Scientist: An arginine on one of the target's helices meets two aspartates of our nanobody, beside a stretch of hydrophobic side chains. The target is a putative quinol monooxygenase from Rhizobium.

Target: MVRLKIHPGKLDEFKRIAADSIRVAREKDTGTIRYDIFLNDNETEAVVYEEFANPAARLEHLANLDGNVAGMLAIVDMQAVVSF

Starting nanobody: QVQLQESGGGLVMTGGSLRLSCAVSGRTSSIKLVAWFRQAPGKEREFVSGMRLDDGKTYSADSVKDRFTISRDKTKNTVYLQMNSLKPEDTAVYYCAASDIGLIMALFDRDLKTYWGQGTQVTVSS

Predicted structure:
Amino acid sequence: MVRLKIHPGKLDEFKRIAADSIRVAREKDTGTIRYDIFLNDNETEAVVYEEFANPAARLEHLANLDGNVAGMLAIVDMQAVVSF
Amino acid sequence: QVQLQESGGGLVMTGGSLRLSCAVSGRTSSIKLVAWFRQAPGKEREFVSGMRLDDGKTYSADSVKDRFTISRDKTKNTVYLQMNSLKPEDTAVYYCAASDIGLIMALFDRDLKTYWGQGTQVTVSS
């Protein structure tokens, strides 16, 4: 599970990148069981819930999202990634 | 095995500049990505800037992208962080991190190996 703190004023950009990331995972990943993004009530933080079939599926997912992660790192503080 | 050694930290006035160095030694040919993180007292470690070594692609947090520049010297296996227009909120211990996987998210994955330096203190006084 990954926790994201969204920088002030970046909510709309965050939503765009998050939506595209979900689309990319759905369209390109072959072993991702779950990739969900949840905003808190005041839309200042998000939690990413990830589940992969195996370690190779996780690496595939990371490779598919590498471009989106660059944009995301510019606008959030990201906490440790945990995979199951 | 890979070792990272940061240097170049110190005390500087608001508006000043510093250049941090991260010397990479050991099995350096396996390293695909190098980045800088920082941690202020009582705060969580945060990403600052990173570089993918094969193509030179860079990554930067918005708060520093106009003031900090990451670069490398291939002949010395050294990555630099040029920090300009420093502010008191830039005060932190700065850590160099490296990965043998050329994906920036590998630095945030607890199950993938990340190499860390010991850190160098940067203090920006008003």

How do we judge mutations here?

Colleague: Every structure and binding verdict is computed, not measured. Numbering runs sequentially along each chain, not by an antibody scheme. That arginine is the target's Arg58, and mutations always refer to the binder.

Scientist: What does p.Arg52Lys do to the strength of the complex?

Colleague: It strengthens it, by prediction, and becomes the current lead. Both side chains form a salt bridge from CDR2 to the target's Asp66. Lysine may fit better, but the contacts don't show why.

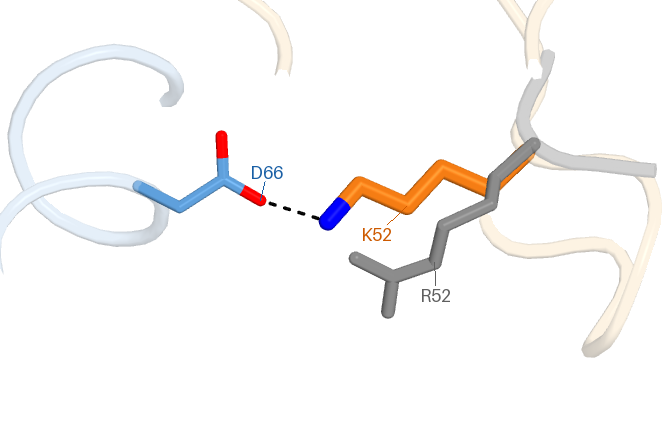
The p.Arg52Lys mutation by target Asp66, with the old side chain gray, the new one orange and the target blue. Each close-up shows one of several predicted models, with close polar atoms joined by dashes; the description keeps to bonds found in a majority of the models.

Scientist: So if I introduce p.Asp109Gln, does binding go down?

Colleague: Yes, predicted binding drops steeply. In CDR3, Asp109 pairs with the target's Arg58. Neutral glutamine cannot form that salt bridge, but the candidate has no reliable pose, so the cause is uncertain.

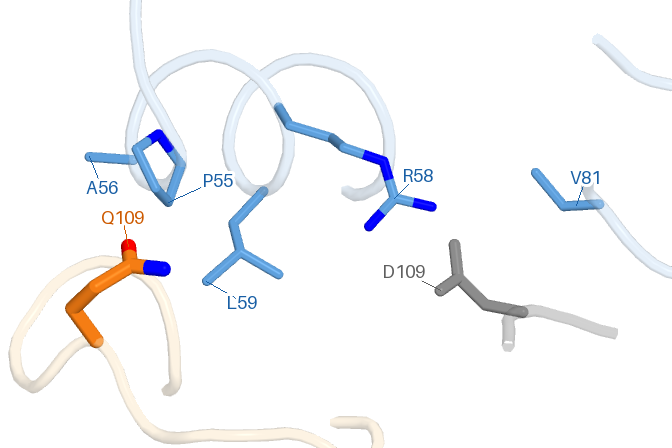
The p.Asp109Gln mutation, overlaid on the earlier pose, near target Arg58 and Leu59.

Scientist: Explain whether p.Phe108Leu gains or loses affinity against the current lead.

Colleague: It loses much of its predicted affinity. Phe108 in CDR3 rests on the target's Leu73 and Met78, while leucine reaches only Met78. Framework Glu44 also stops packing against target Gln79. The ring probably spans this patch better.

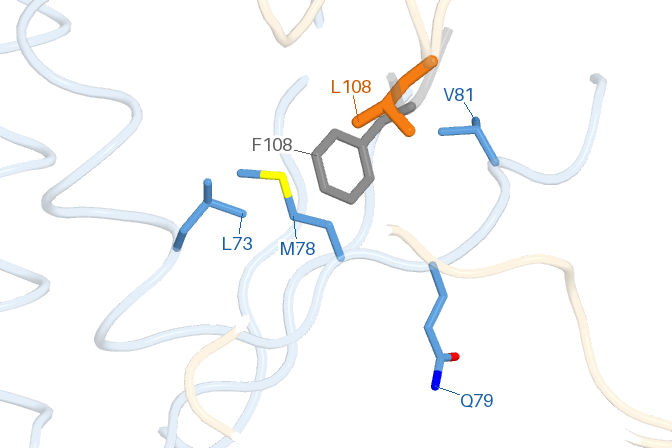
The p.Phe108Leu mutation with target Leu73, Met78 and Gln79.

Scientist: What does p.Arg110Gln do to the complex?

Colleague: Nothing notable in the prediction, so the lead stays. Either side chain at this CDR3 position only grazes the target's Ala80 and Val82, suggesting the charge matters little.

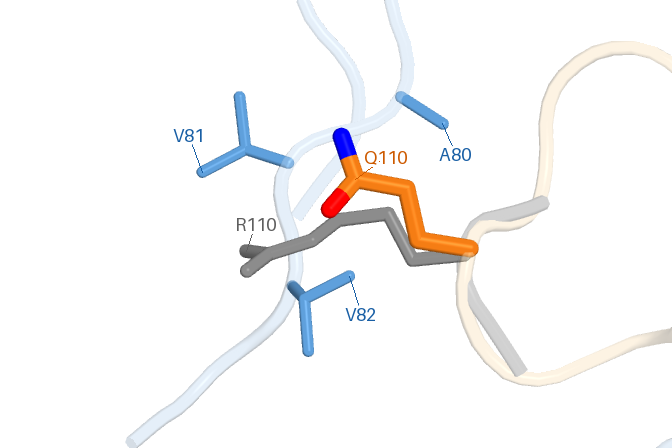
The p.Arg110Gln mutation beside target Ala80, Val81 and Val82.

Scientist: If I introduce p.Tyr59Leu, does binding go down?

Colleague: Yes, the predicted drop is large. Tyr59 in CDR2 lies against the target's Ala70, and with leucine no dependable pose emerges. A flat ring may cover that small helix residue better than a branched chain.

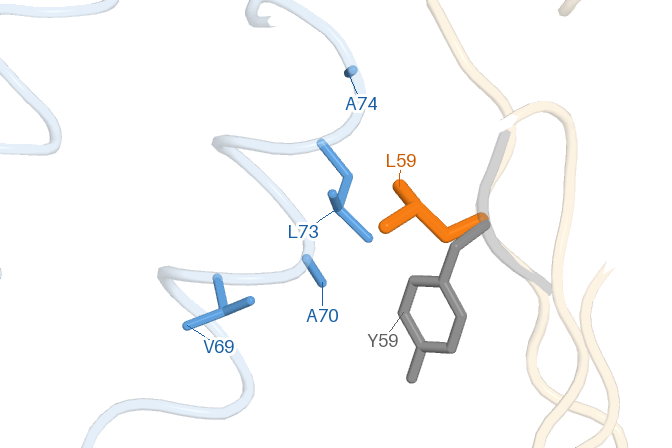
The p.Tyr59Leu mutation, overlaid on the earlier pose, near target Ala70 and Leu73.

Scientist: Does p.Tyr59Trp gain or lose affinity?

Colleague: It gains predicted affinity and takes the lead. Tryptophan keeps the target's Ala70 and also reaches Leu73, although the binder's Ile104 loses its own contact with Leu73. Broader hydrophobic coverage from CDR2 plausibly outweighs that.

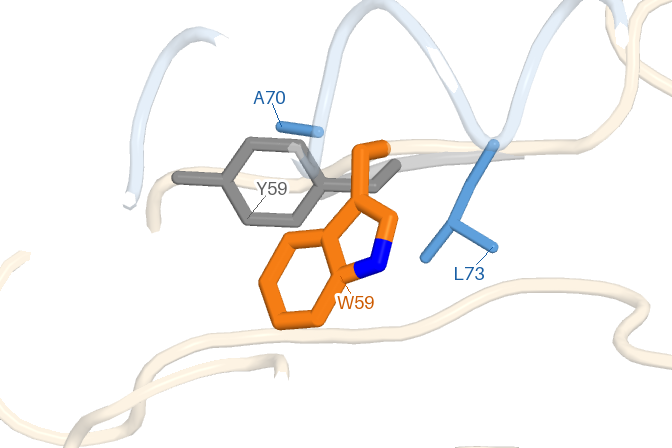
The p.Tyr59Trp mutation with target Ala70 and Leu73.

Scientist: What does p.Lys52Glu + p.Leu103Ala + p.Leu112Ile do to the complex?

Colleague: It greatly weakens the modelled complex, leaving no trustworthy pose. Glutamate could repel the target's Asp66, which Lys52 attracts. In CDR3, alanine shortens a leucine nestled against target Leu62, Ala63 and Asp66, while Leu112 only skims the surface. Blame can't be assigned to any one mutation.

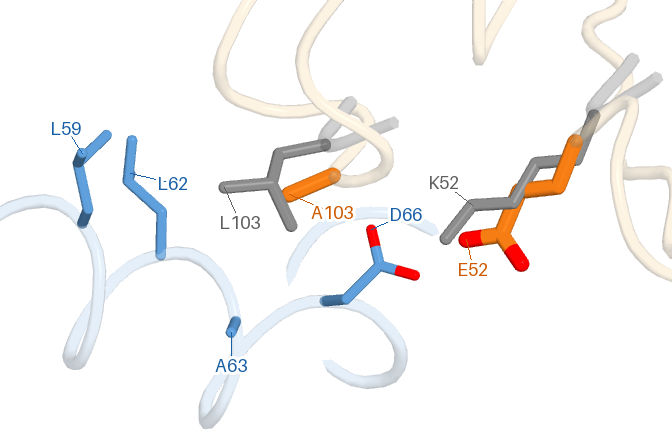
The p.Lys52Glu and p.Leu103Ala mutations near target Leu62, Ala63 and Asp66.

Scientist: So with p.Asp100Glu, does binding go down?

Colleague: No, predicted binding holds steady, and the lead is unchanged. Neither acid at this CDR3 position makes a lasting contact with the target.

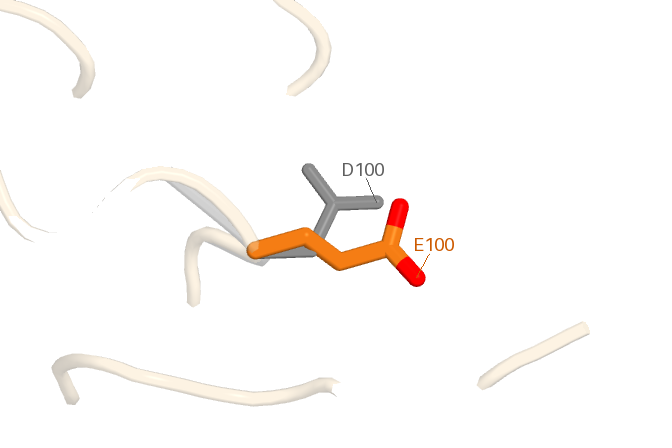
The p.Asp100Glu mutation, with no target residue close enough to draw.

Scientist: Explain whether p.Gly102Phe gains or loses affinity.

Colleague: It loses predicted affinity. Both residues merely brush the target's Asp66, so the contacts don't explain it. Perhaps CDR3 needs glycine's backbone freedom here.

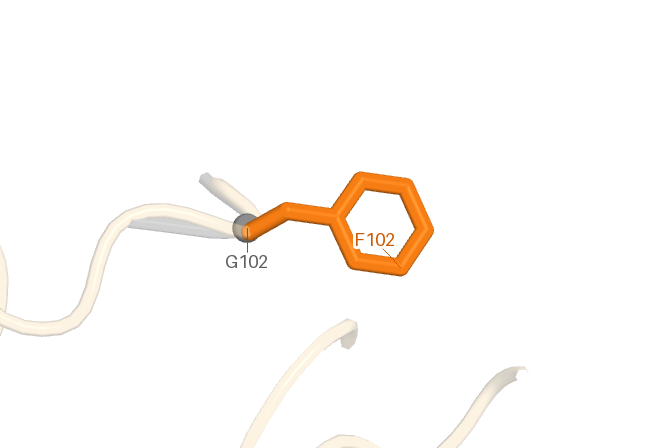
The p.Gly102Phe mutation, with no target residue close enough to draw.

Scientist: What does p.Lys52Asp + p.Asp100Glu + p.Arg110Pro do?

Colleague: It weakens predicted binding. Asp52 gives up the salt bridge to target Asp66, Glu100 stays out of contact, and Pro110 settles against target Val81, which arginine only grazes. Since p.Asp100Glu is neutral alone, I suspect the charge reversal, though proline could also distort the loop.

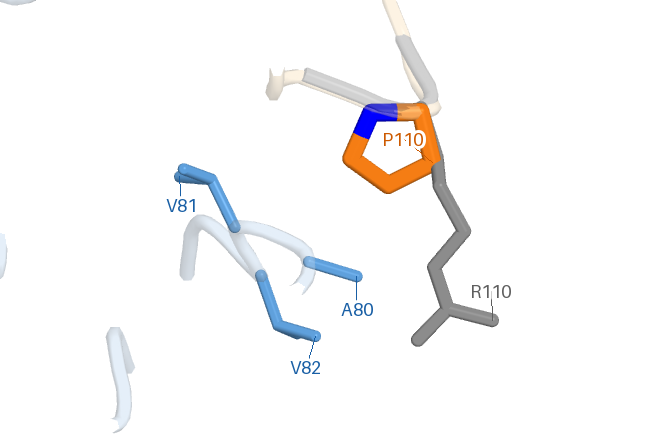
The p.Arg110Pro mutation beside target Ala80, Val81 and Val82.

Scientist: If I introduce p.Trp59Phe + p.Asp100Glu + p.Asp109Leu, does binding go down?

Colleague: No, it is predicted to go up, and all three enter the current lead. Phe59 keeps tryptophan's contacts with target Ala70 and Leu73, and Glu100 still has no steady partner. Leu109 trades the salt bridge for a glancing touch on target Arg58 and Leu62. That bridge thus seems dispensable here, so its loss may not explain the glutamine result. No single mutation can take the credit.

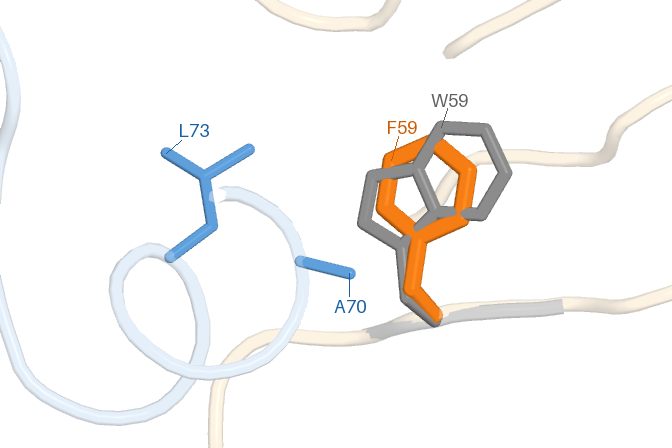
The p.Trp59Phe mutation with target Ala70 and Leu73.

Scientist: Does p.Phe108Leu gain or lose affinity against this lead?

Colleague: It loses predicted affinity, less severely than before. Leucine now touches both target Leu73 and Met78, as phenylalanine does, but the binder's Phe59 slips off Leu73. Framework Asp62 gains packing against target Lys10, evidently without compensating. The ring at 108 may help seat its neighbors.

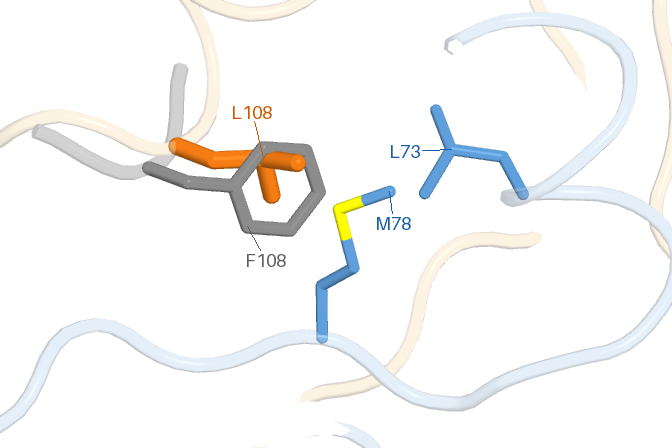
The p.Phe108Leu mutation with target Leu73 and Met78.

Scientist: What does p.Lys52His do to the complex?

Colleague: Nothing notable is predicted, and lysine stays. Histidine replaces the salt bridge to target Asp66 with a hydrogen bond, so a full positive charge may be optional.

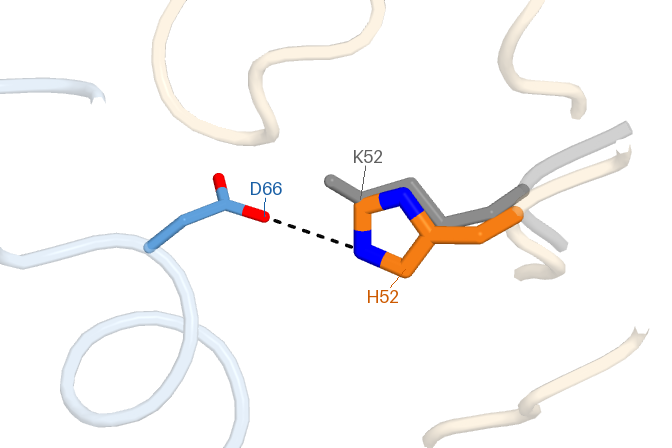
The p.Lys52His mutation with target Asp66.

Scientist: So if I introduce p.Gly102Tyr + p.Leu103Thr + p.Phe108Tyr, does binding go down?

Colleague: Yes, sharply in the prediction, with no credible pose. Tyrosine replaces the flexible glycine near target Asp66, threonine puts a smaller, polar group where leucine meets target Leu62 and Ala63, and Tyr108 brings a hydroxyl toward target Leu73 and Met78. Any of these could contribute.

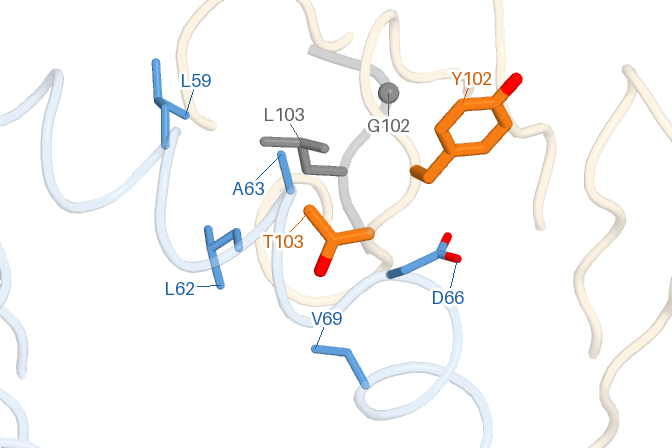
The p.Gly102Tyr and p.Leu103Thr mutations near target Leu62, Ala63 and Asp66.

Scientist: Explain whether p.Arg110Glu gains or loses affinity.

Colleague: Neither; predicted affinity is conserved, and the lead stands. Arginine's faint contact with target Ser83 disappears, as does the hydrogen bond from binder Glu44 to target Gln79. Neither appears essential.

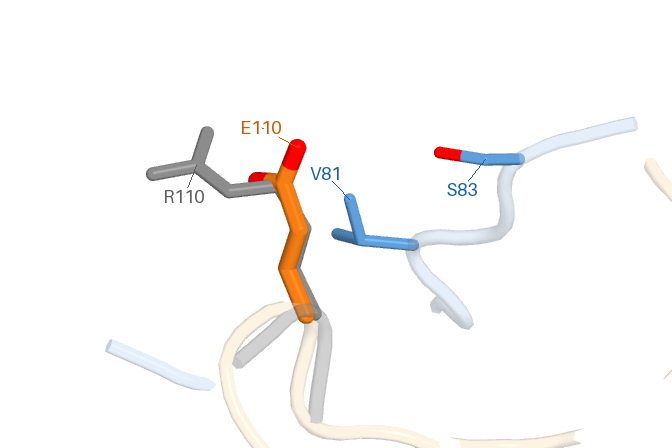
The p.Arg110Glu mutation near target Val81 and Ser83.

Scientist: What does p.Met105Arg do to the complex?

Colleague: It weakens the modelled complex drastically, and no convincing pose remains. Met105 in CDR3 sits among the target's Leu62, Val69 and Met78. Burying a charge in such nonpolar surroundings is probably costly.

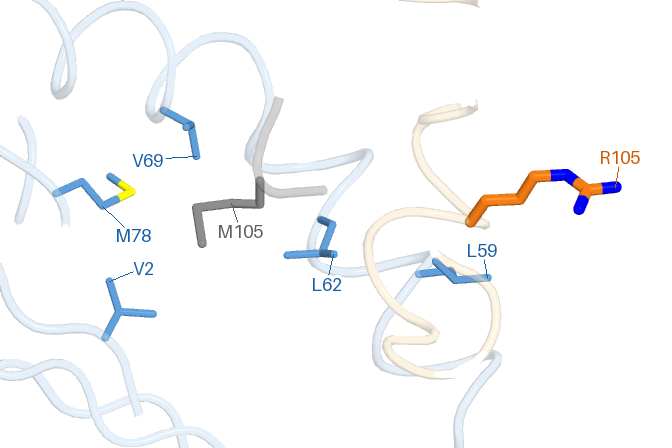
The p.Met105Arg mutation, overlaid on the earlier pose, near target Leu62, Val69 and Met78.

Scientist: Which design comes out best overall?

Colleague: The one carrying p.Arg52Lys + p.Tyr59Phe + p.Asp100Glu + p.Asp109Leu. It has a confidently modelled interface and far better predicted binding than the start.

Final nanobody: QVQLQESGGGLVMTGGSLRLSCAVSGRTSSIKLVAWFRQAPGKEREFVSGMKLDDGKTFSADSVKDRFTISRDKTKNTVYLQMNSLKPEDTAVYYCAASEIGLIMALFLRDLKTYWGQGTQVTVSS

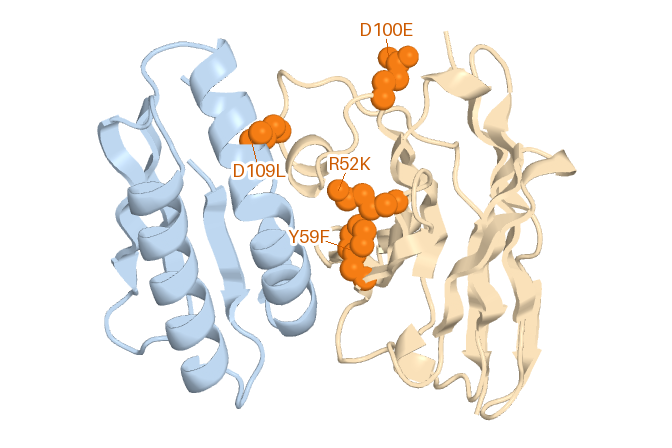
The whole final complex, with the target pale blue, the binder pale orange and side chains that differ from the start as orange spheres.

Scientist: What does this target want from a binder?

Colleague: The predictions favor hydrophobic coverage with polar partners around it. That means an aromatic ring at binder position 59 over target Ala70 and Leu73, Phe108 on target Leu73 and Met78, and nonpolar Met105 among target Leu62, Val69 and Met78. Binder Leu103, Ile104 and Phe47 extend that packing, though none is varied alone.

For the target's Asp66, they favor lysine or histidine at 52. The best design also keeps salt bridges from binder Asp111, Glu44 and Asp62 to target Arg58, Arg3 and Lys10, respectively, all untested by mutation. Position 110 tolerates glutamine or glutamate, and 100 takes either acid.

The predictions disfavor leucine at 59 or 108, arginine at 105, glutamine at 109, a bulky ring at 102 and, on evidence from combined mutations only, an acid at 52 or a smaller side chain at 103.